Nanobody variants against glycine cleavage system H protein

A valine on a surface strand sits at the centre of this site on glycine cleavage system H protein, with small hydrophobic residues around it and acidic ones along the rim. The binder is a nanobody, numbered sequentially along its chain rather than by an antibody scheme. All structures and outcomes here come from computation, with nothing measured at the bench.

Target: MSGLKFTEDHEWLSMESDEIGVVGITDYAQAQLGDLVFVELPEVGREVSQGEDIGVVESVKTASDIKSPVSGVVVAVNEALSDEPGKVNEDPTGEGWIYKISLSNASEVESLMDDAAYKALTGE

Starting nanobody: QVQLQESGGGLVQPGGSLRLSCAASGTISRYSALGWYRQAPGKERELVASIYPNGKTRYAESVEGRFTISRDNVKNTLYLQMNSLKPEDTAMYYCRDYLTDSWGQGTQVTVSS

The central valine is the target's V75. At the start, the nanobody's CDR1 lies along it, with Y31 and A33 making backbone hydrogen bonds to target V77 and V75. CDR2 covers target V44, G45 and V73, while CDR3 reaches target I20, A76, W97 and K100. Every mutation is in the nanobody, and each variant is compared with the baseline, the best design up to that point.

1. Y31->K with S32->Y is expected to hurt badly. In the baseline, the Y31 ring lies against target V77 and E79, and S32 only grazes target V44, V75 and A76. The variant has no reliable pose. Losing the ring or crowding the strand with a new tyrosine could each be responsible.

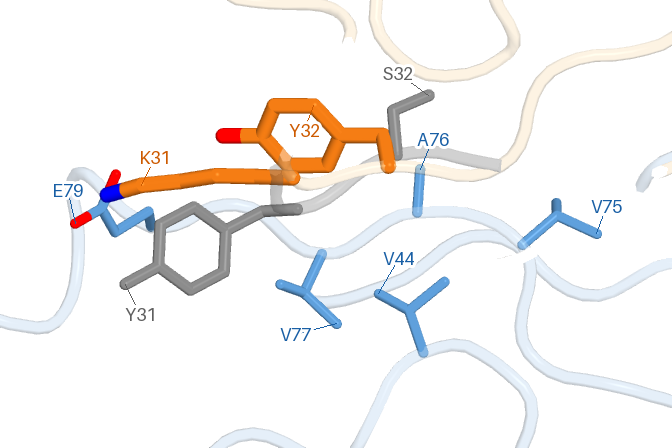
Y31->K and S32->Y overlaid on the earlier pose near target V75, V77 and E79, with old side chains gray, new ones orange and target residues blue. In every panel, a dashed line is a polar contact in that particular model; the description keeps to bonds found in a majority of the models.

2. A33->V and Y98->T together are expected to hurt severely, leaving no dependable model of the complex. Both original residues touch target V75, and Y98 also covers target I20. Valine may be too bulky where the backbones meet, while threonine probably covers too little of the hydrophobic surface.

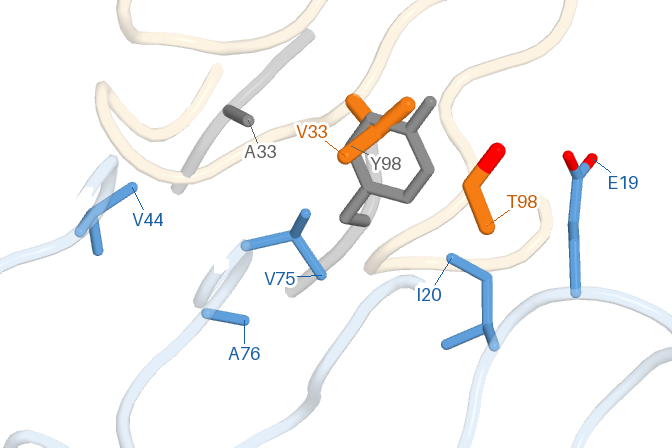
A33->V and Y98->T beside target I20, V44 and V75.

3. The CDR3 pair R96->Y and D101->E is expected to hurt greatly. R96 brushes target E16, S17 and I20, and D101 sits against the like-charged target E16. The variant, which cannot be placed with confidence, removes a positive charge and lengthens a negative side chain, plausibly a poor match for this acidic edge.

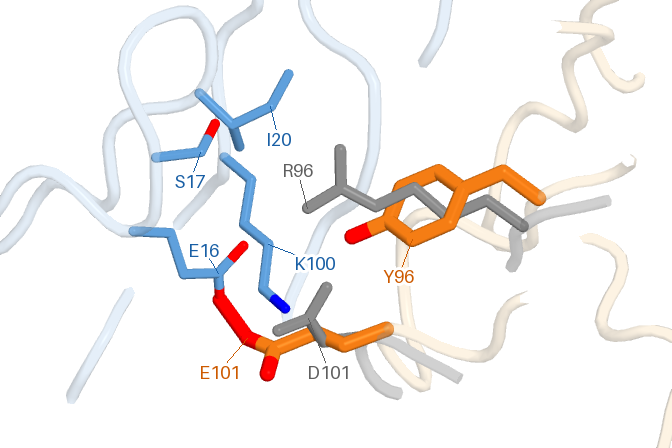
R96->Y and D101->E near target E16, S17 and I20.

4. Combining S32->I, P53->I, R58->F and L99->M is expected to hurt heavily. In the baseline, P53 rests on target V44, R58 on target V73, and L99 on target A76 and W97. All the replacements are hydrophobic, yet no convincing pose emerges, and the cause cannot be narrowed to one mutation.

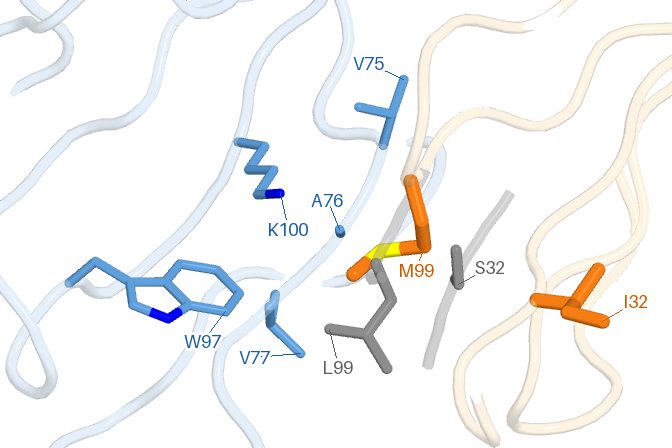
S32->I and L99->M near target V75, A76 and W97.

5. S32->T with D101->N is expected to help, and this becomes the baseline. Where serine only skimmed the target, T32 forms a hydrogen bond to the backbone of target V75, perhaps because its branched side chain holds the hydroxyl in place. N101 still lies against target E16, now without the charge repulsion. Either change could contribute.

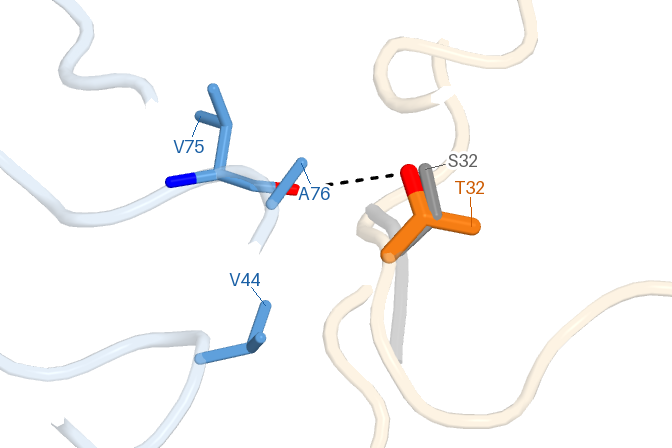
S32->T beside target V44, V75 and A76.

6. Y31->K, Y52->F, N54->D and K56->S are together expected to hurt, so the baseline stays. K31 touches target E79 but loses both the packing and the backbone hydrogen bond with target V77. F52 keeps target G45 and V73 while slipping off V44. The baseline's hydrogen bond from N54 to target E43 disappears, as might be expected when aspartate faces glutamate. Position 56 makes no lasting contact in either form.

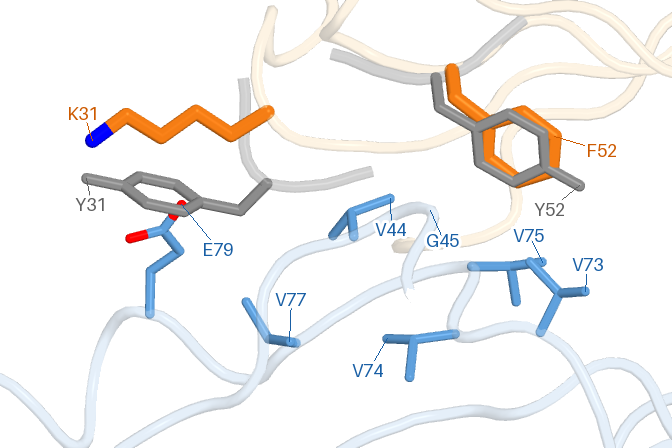
Y31->K and Y52->F with target V44, G45, V73, V77 and E79.

7. In CDR2, Y52->N plus N54->D is expected to hurt a great deal, and no trustworthy pose remains. Asparagine is small and polar, an unlikely substitute for a ring spanning target V44, G45 and V73. Aspartate again brings negative charge toward target E43.

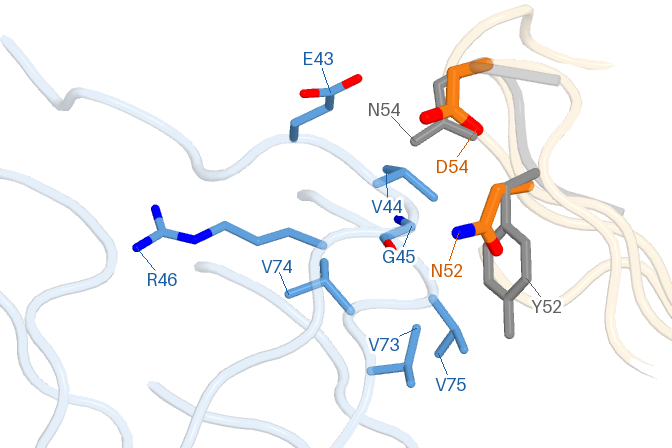
Y52->N and N54->D overlaid on the earlier pose near target E43, V44, G45 and V73.

8. Y52->I and K56->A are expected to hurt sharply, with the nanobody's placement left uncertain. K56 has no persistent target contact, so suspicion falls on position 52. Isoleucine is hydrophobic, but its branched shape may not lie over target G45 as a flat ring does.

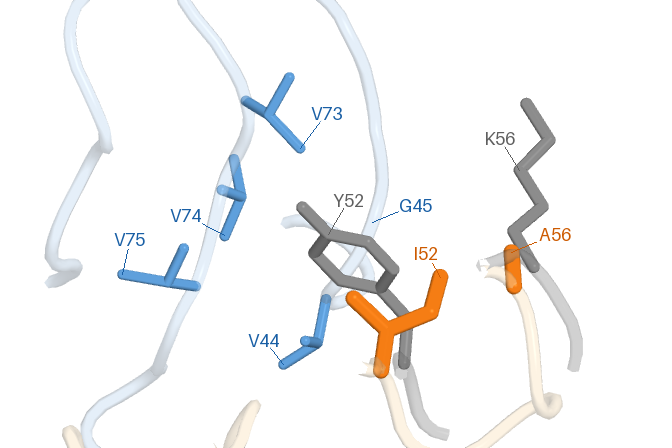
Y52->I and K56->A near target V44, G45 and V73.

9. The set Y31->L, T32->S, L99->A and N101->D is expected to hurt badly and gives no credible pose. Two of these mutations simply restore starting residues, which do support a pose. That points to the other two: leucine removes the ring from target V77 and E79, and alanine probably falls short of target A76 and W97.

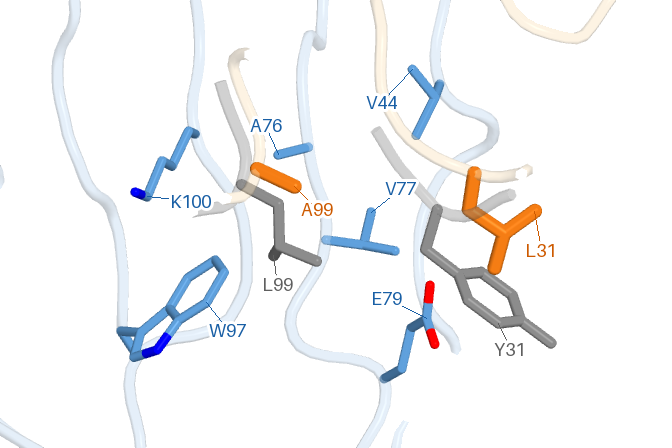
Y31->L and L99->A near target A76, V77, E79 and W97.

10. Y31->H with N101->D is expected to help, and both are carried forward. H31 preserves the backbone hydrogen bond to target V77 and the packing on V77 and E79, so a smaller aromatic ring can serve here. D101 brings back the like charge beside target E16, and the contacts do not explain the gain. Because T32 stays, this advance over the start does not need a neutral residue at 101.

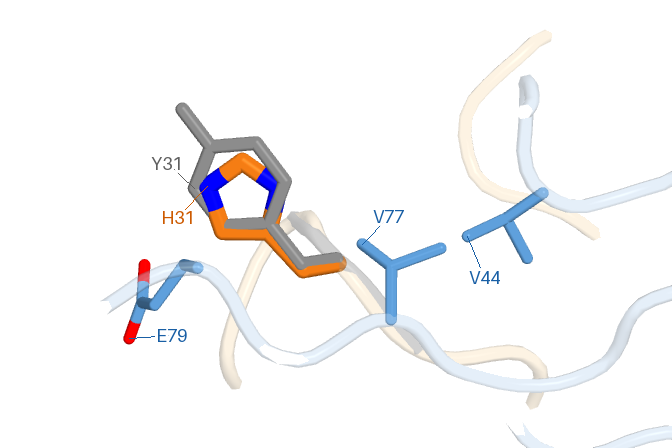
Y31->H beside target V44, V77 and E79.

11. Y98->I and L99->M, neighbours in CDR3, are expected to hurt severely. The original pair covers target I20, V75, A76 and W97, and both make hydrogen bonds involving backbone with target K100. The variant keeps their hydrophobic character but has no reliable pose, which suggests that shape matters too.

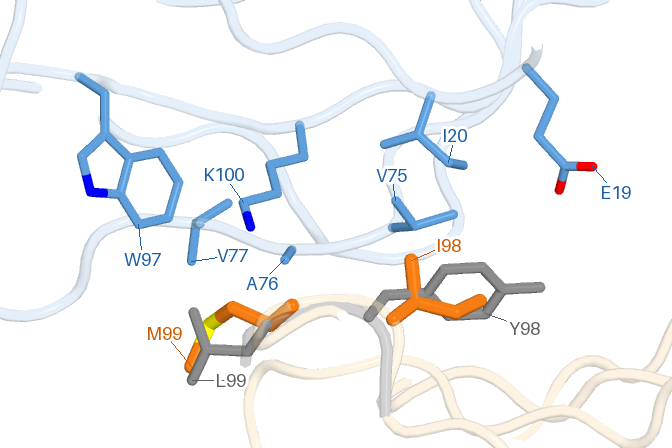
Y98->I and L99->M overlaid on the earlier pose near target I20, V75, W97 and K100.

12. R30->S, H31->Y, Y52->F and K56->S are jointly expected to help, making this the new baseline. Y31 holds the same contacts as histidine. F52 covers target V44, G45 and V73 just as tyrosine did, so the hydroxyl appears dispensable. Neither new serine makes a lasting contact, and the old residues there made little or none. Elsewhere, the N54 hydrogen bond to target E43 and an R96 salt bridge to target E19 are lost, so the contacts leave the improvement unexplained. Y52->F and K56->S also appear in variant 6, whose setback therefore more likely comes from K31 or D54.

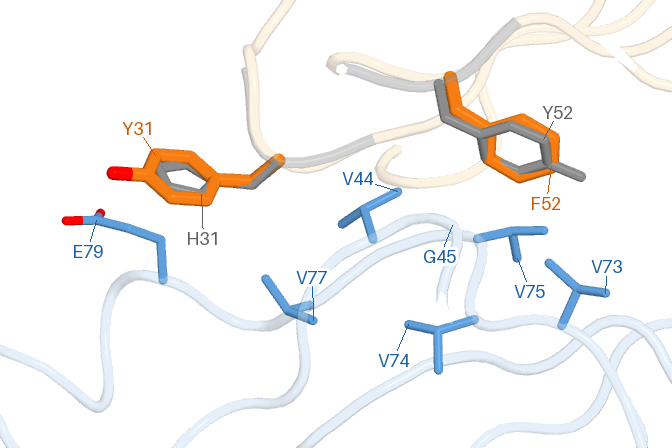
H31->Y and Y52->F with target V44, G45, V73, V77 and E79.

13. P53->T together with N54->F is expected to hurt greatly, and the complex is no longer modelled with confidence. P53 sits on target V44, and N54 now only brushes target E43 and V44. Removing proline may loosen the CDR2 turn, while phenylalanine puts a large nonpolar group near an acidic side chain.

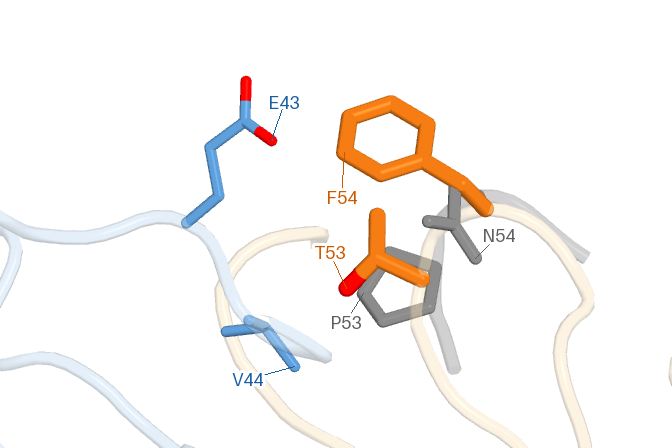
P53->T and N54->F beside target E43 and V44.

14. F52->Y with Y98->K is expected to hurt heavily and yields no dependable pose. Tyrosine at 52 is accommodated in earlier baselines, making lysine the likelier cause. It puts a charge where the Y98 ring covers target I20 and V75, and close to the positive target K100.

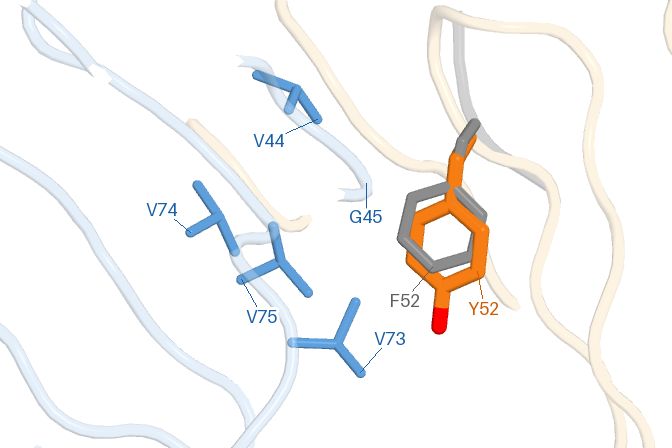
F52->Y overlaid on the earlier pose near target V44, G45 and V73.

15. A33->S and F52->W are expected to hurt badly, with no convincing placement on the target. Serine adds a polar group where the A33 methyl meets target V75. Tryptophan stays aromatic but may be too large for the patch formed by target V44, G45 and V73.

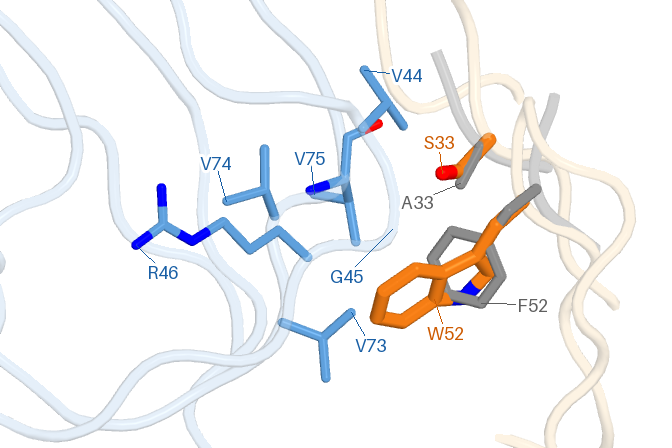
A33->S and F52->W overlaid on the earlier pose near target V44, G45, V73 and V75.

16. Pairing F52->W with N54->K is expected to hurt severely. Lysine could in principle complement target E43, but no reliable pose is found. Tryptophan is common to this variant and the previous one, which strengthens the case that it fits poorly, though it is never tested alone.

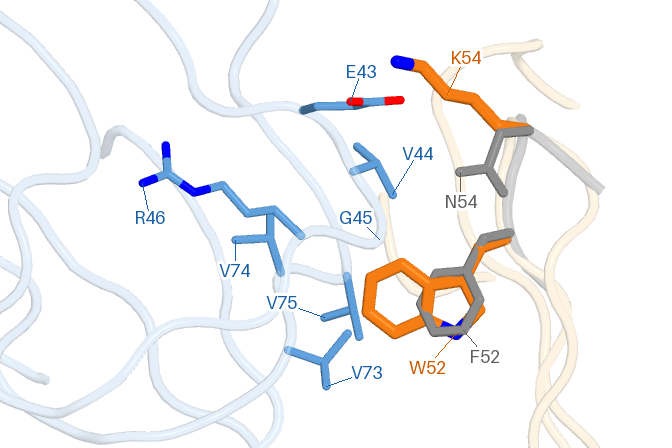
F52->W and N54->K overlaid on the earlier pose near target E43, V44, G45 and V73.

17. Y31->N and F52->M are expected to hurt a great deal, although a pose survives. N31 makes a hydrogen bond to target E79 but gives up the packing and backbone bond with target V77. M52 touches target G45 and V73 and misses V44. T32 also loses its bond to target V75, and R58 its salt bridge to target E47. A new salt bridge from R96 to target E16 does not compensate, suggesting that the rings help seat both loops.

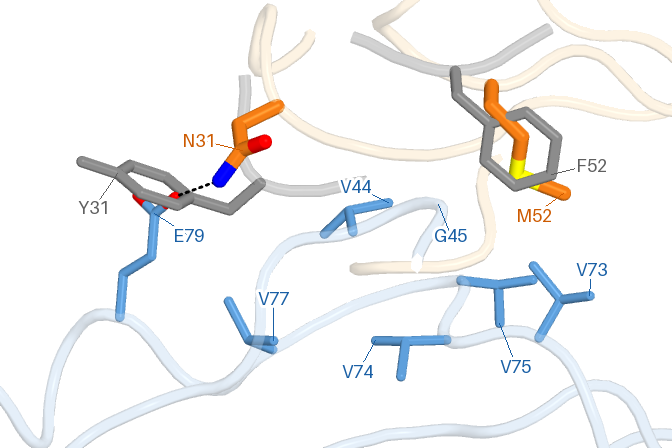
Y31->N and F52->M with target V44, G45, V73, V77 and E79.

18. F52->K plus Y98->Q is expected to hurt sharply, leaving the pose unresolved. The original rings flank the site, F52 over target V44, G45 and V73, and Y98 over target I20 and V75. Flexible, polar replacements presumably cover these nonpolar surfaces poorly.

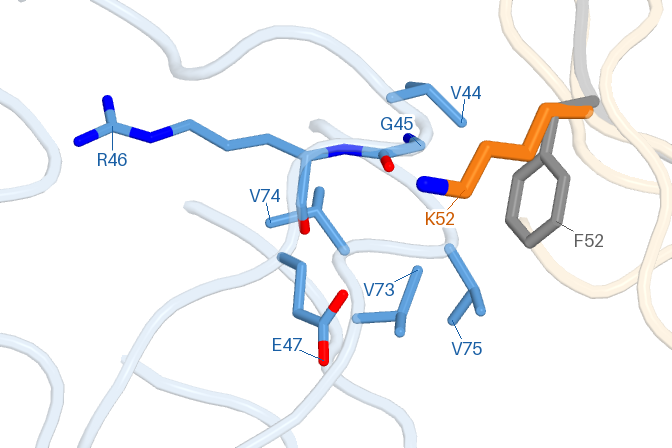
F52->K overlaid on the earlier pose near target V44, G45, E47 and V73.

19. F52->T and Y98->L are expected to hurt heavily, and no credible pose results. Threonine is probably too short to span target V44 and V73, and leucine lacks the broad face that Y98 presents to target I20 and V75. Their separate effects are unknown.

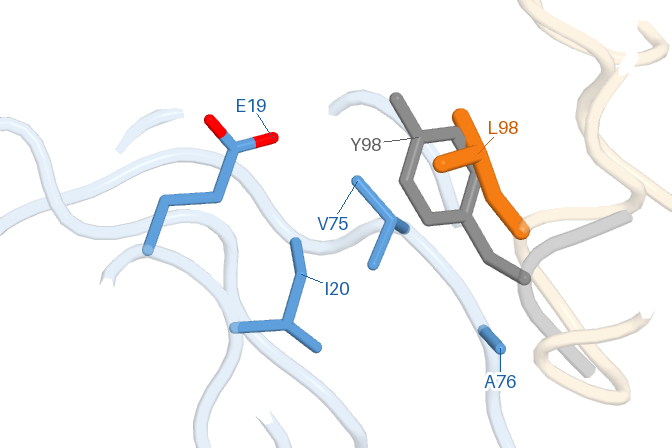
Y98->L overlaid on the earlier pose near target E19, I20, V75 and A76.

The best design overall is variant 12, which differs from the start by R30->S, S32->T, Y52->F and K56->S. It is predicted to be far better than the starting nanobody, with moderate confidence in the modelled interface.

Final nanobody: QVQLQESGGGLVQPGGSLRLSCAASGTISSYTALGWYRQAPGKERELVASIFPNGSTRYAESVEGRFTISRDNVKNTLYLQMNSLKPEDTAMYYCRDYLTDSWGQGTQVTVSS

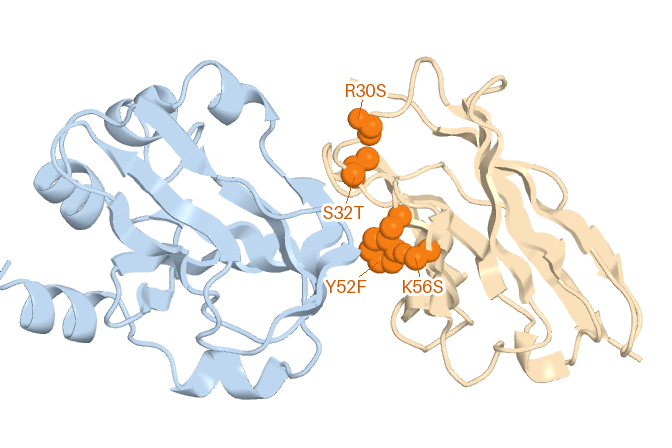
The whole final complex, with the target pale blue, the nanobody pale orange and the side chains that differ from the start as orange spheres.

For this target, the predictions favor a CDR1 that hydrogen bonds along the strand carrying target V75 and V77. That means a tyrosine or histidine ring at binder position 31, threonine at 32 and a small alanine at 33. In CDR2 they favor phenylalanine or tyrosine at 52 over target V44, G45 and V73, with P53 alongside and R58 reaching target E47. In CDR3 they favor keeping Y98 on target I20 and V75, and L99 on target A76 and W97. The framework's Y37 adds a hydrogen bond to target E19.

Binder positions 30 and 56 accept serine, and the like charges of binder D101 near target E16 and binder E44 near target D18 are tolerated. The predictions argue against non-aromatic residues at 31, 52 or 98, tryptophan at 52, bulky residues at 32, anything larger than alanine at 33 and aspartate at 54. Since every variant combines mutations, these preferences are inferred from patterns across the variants.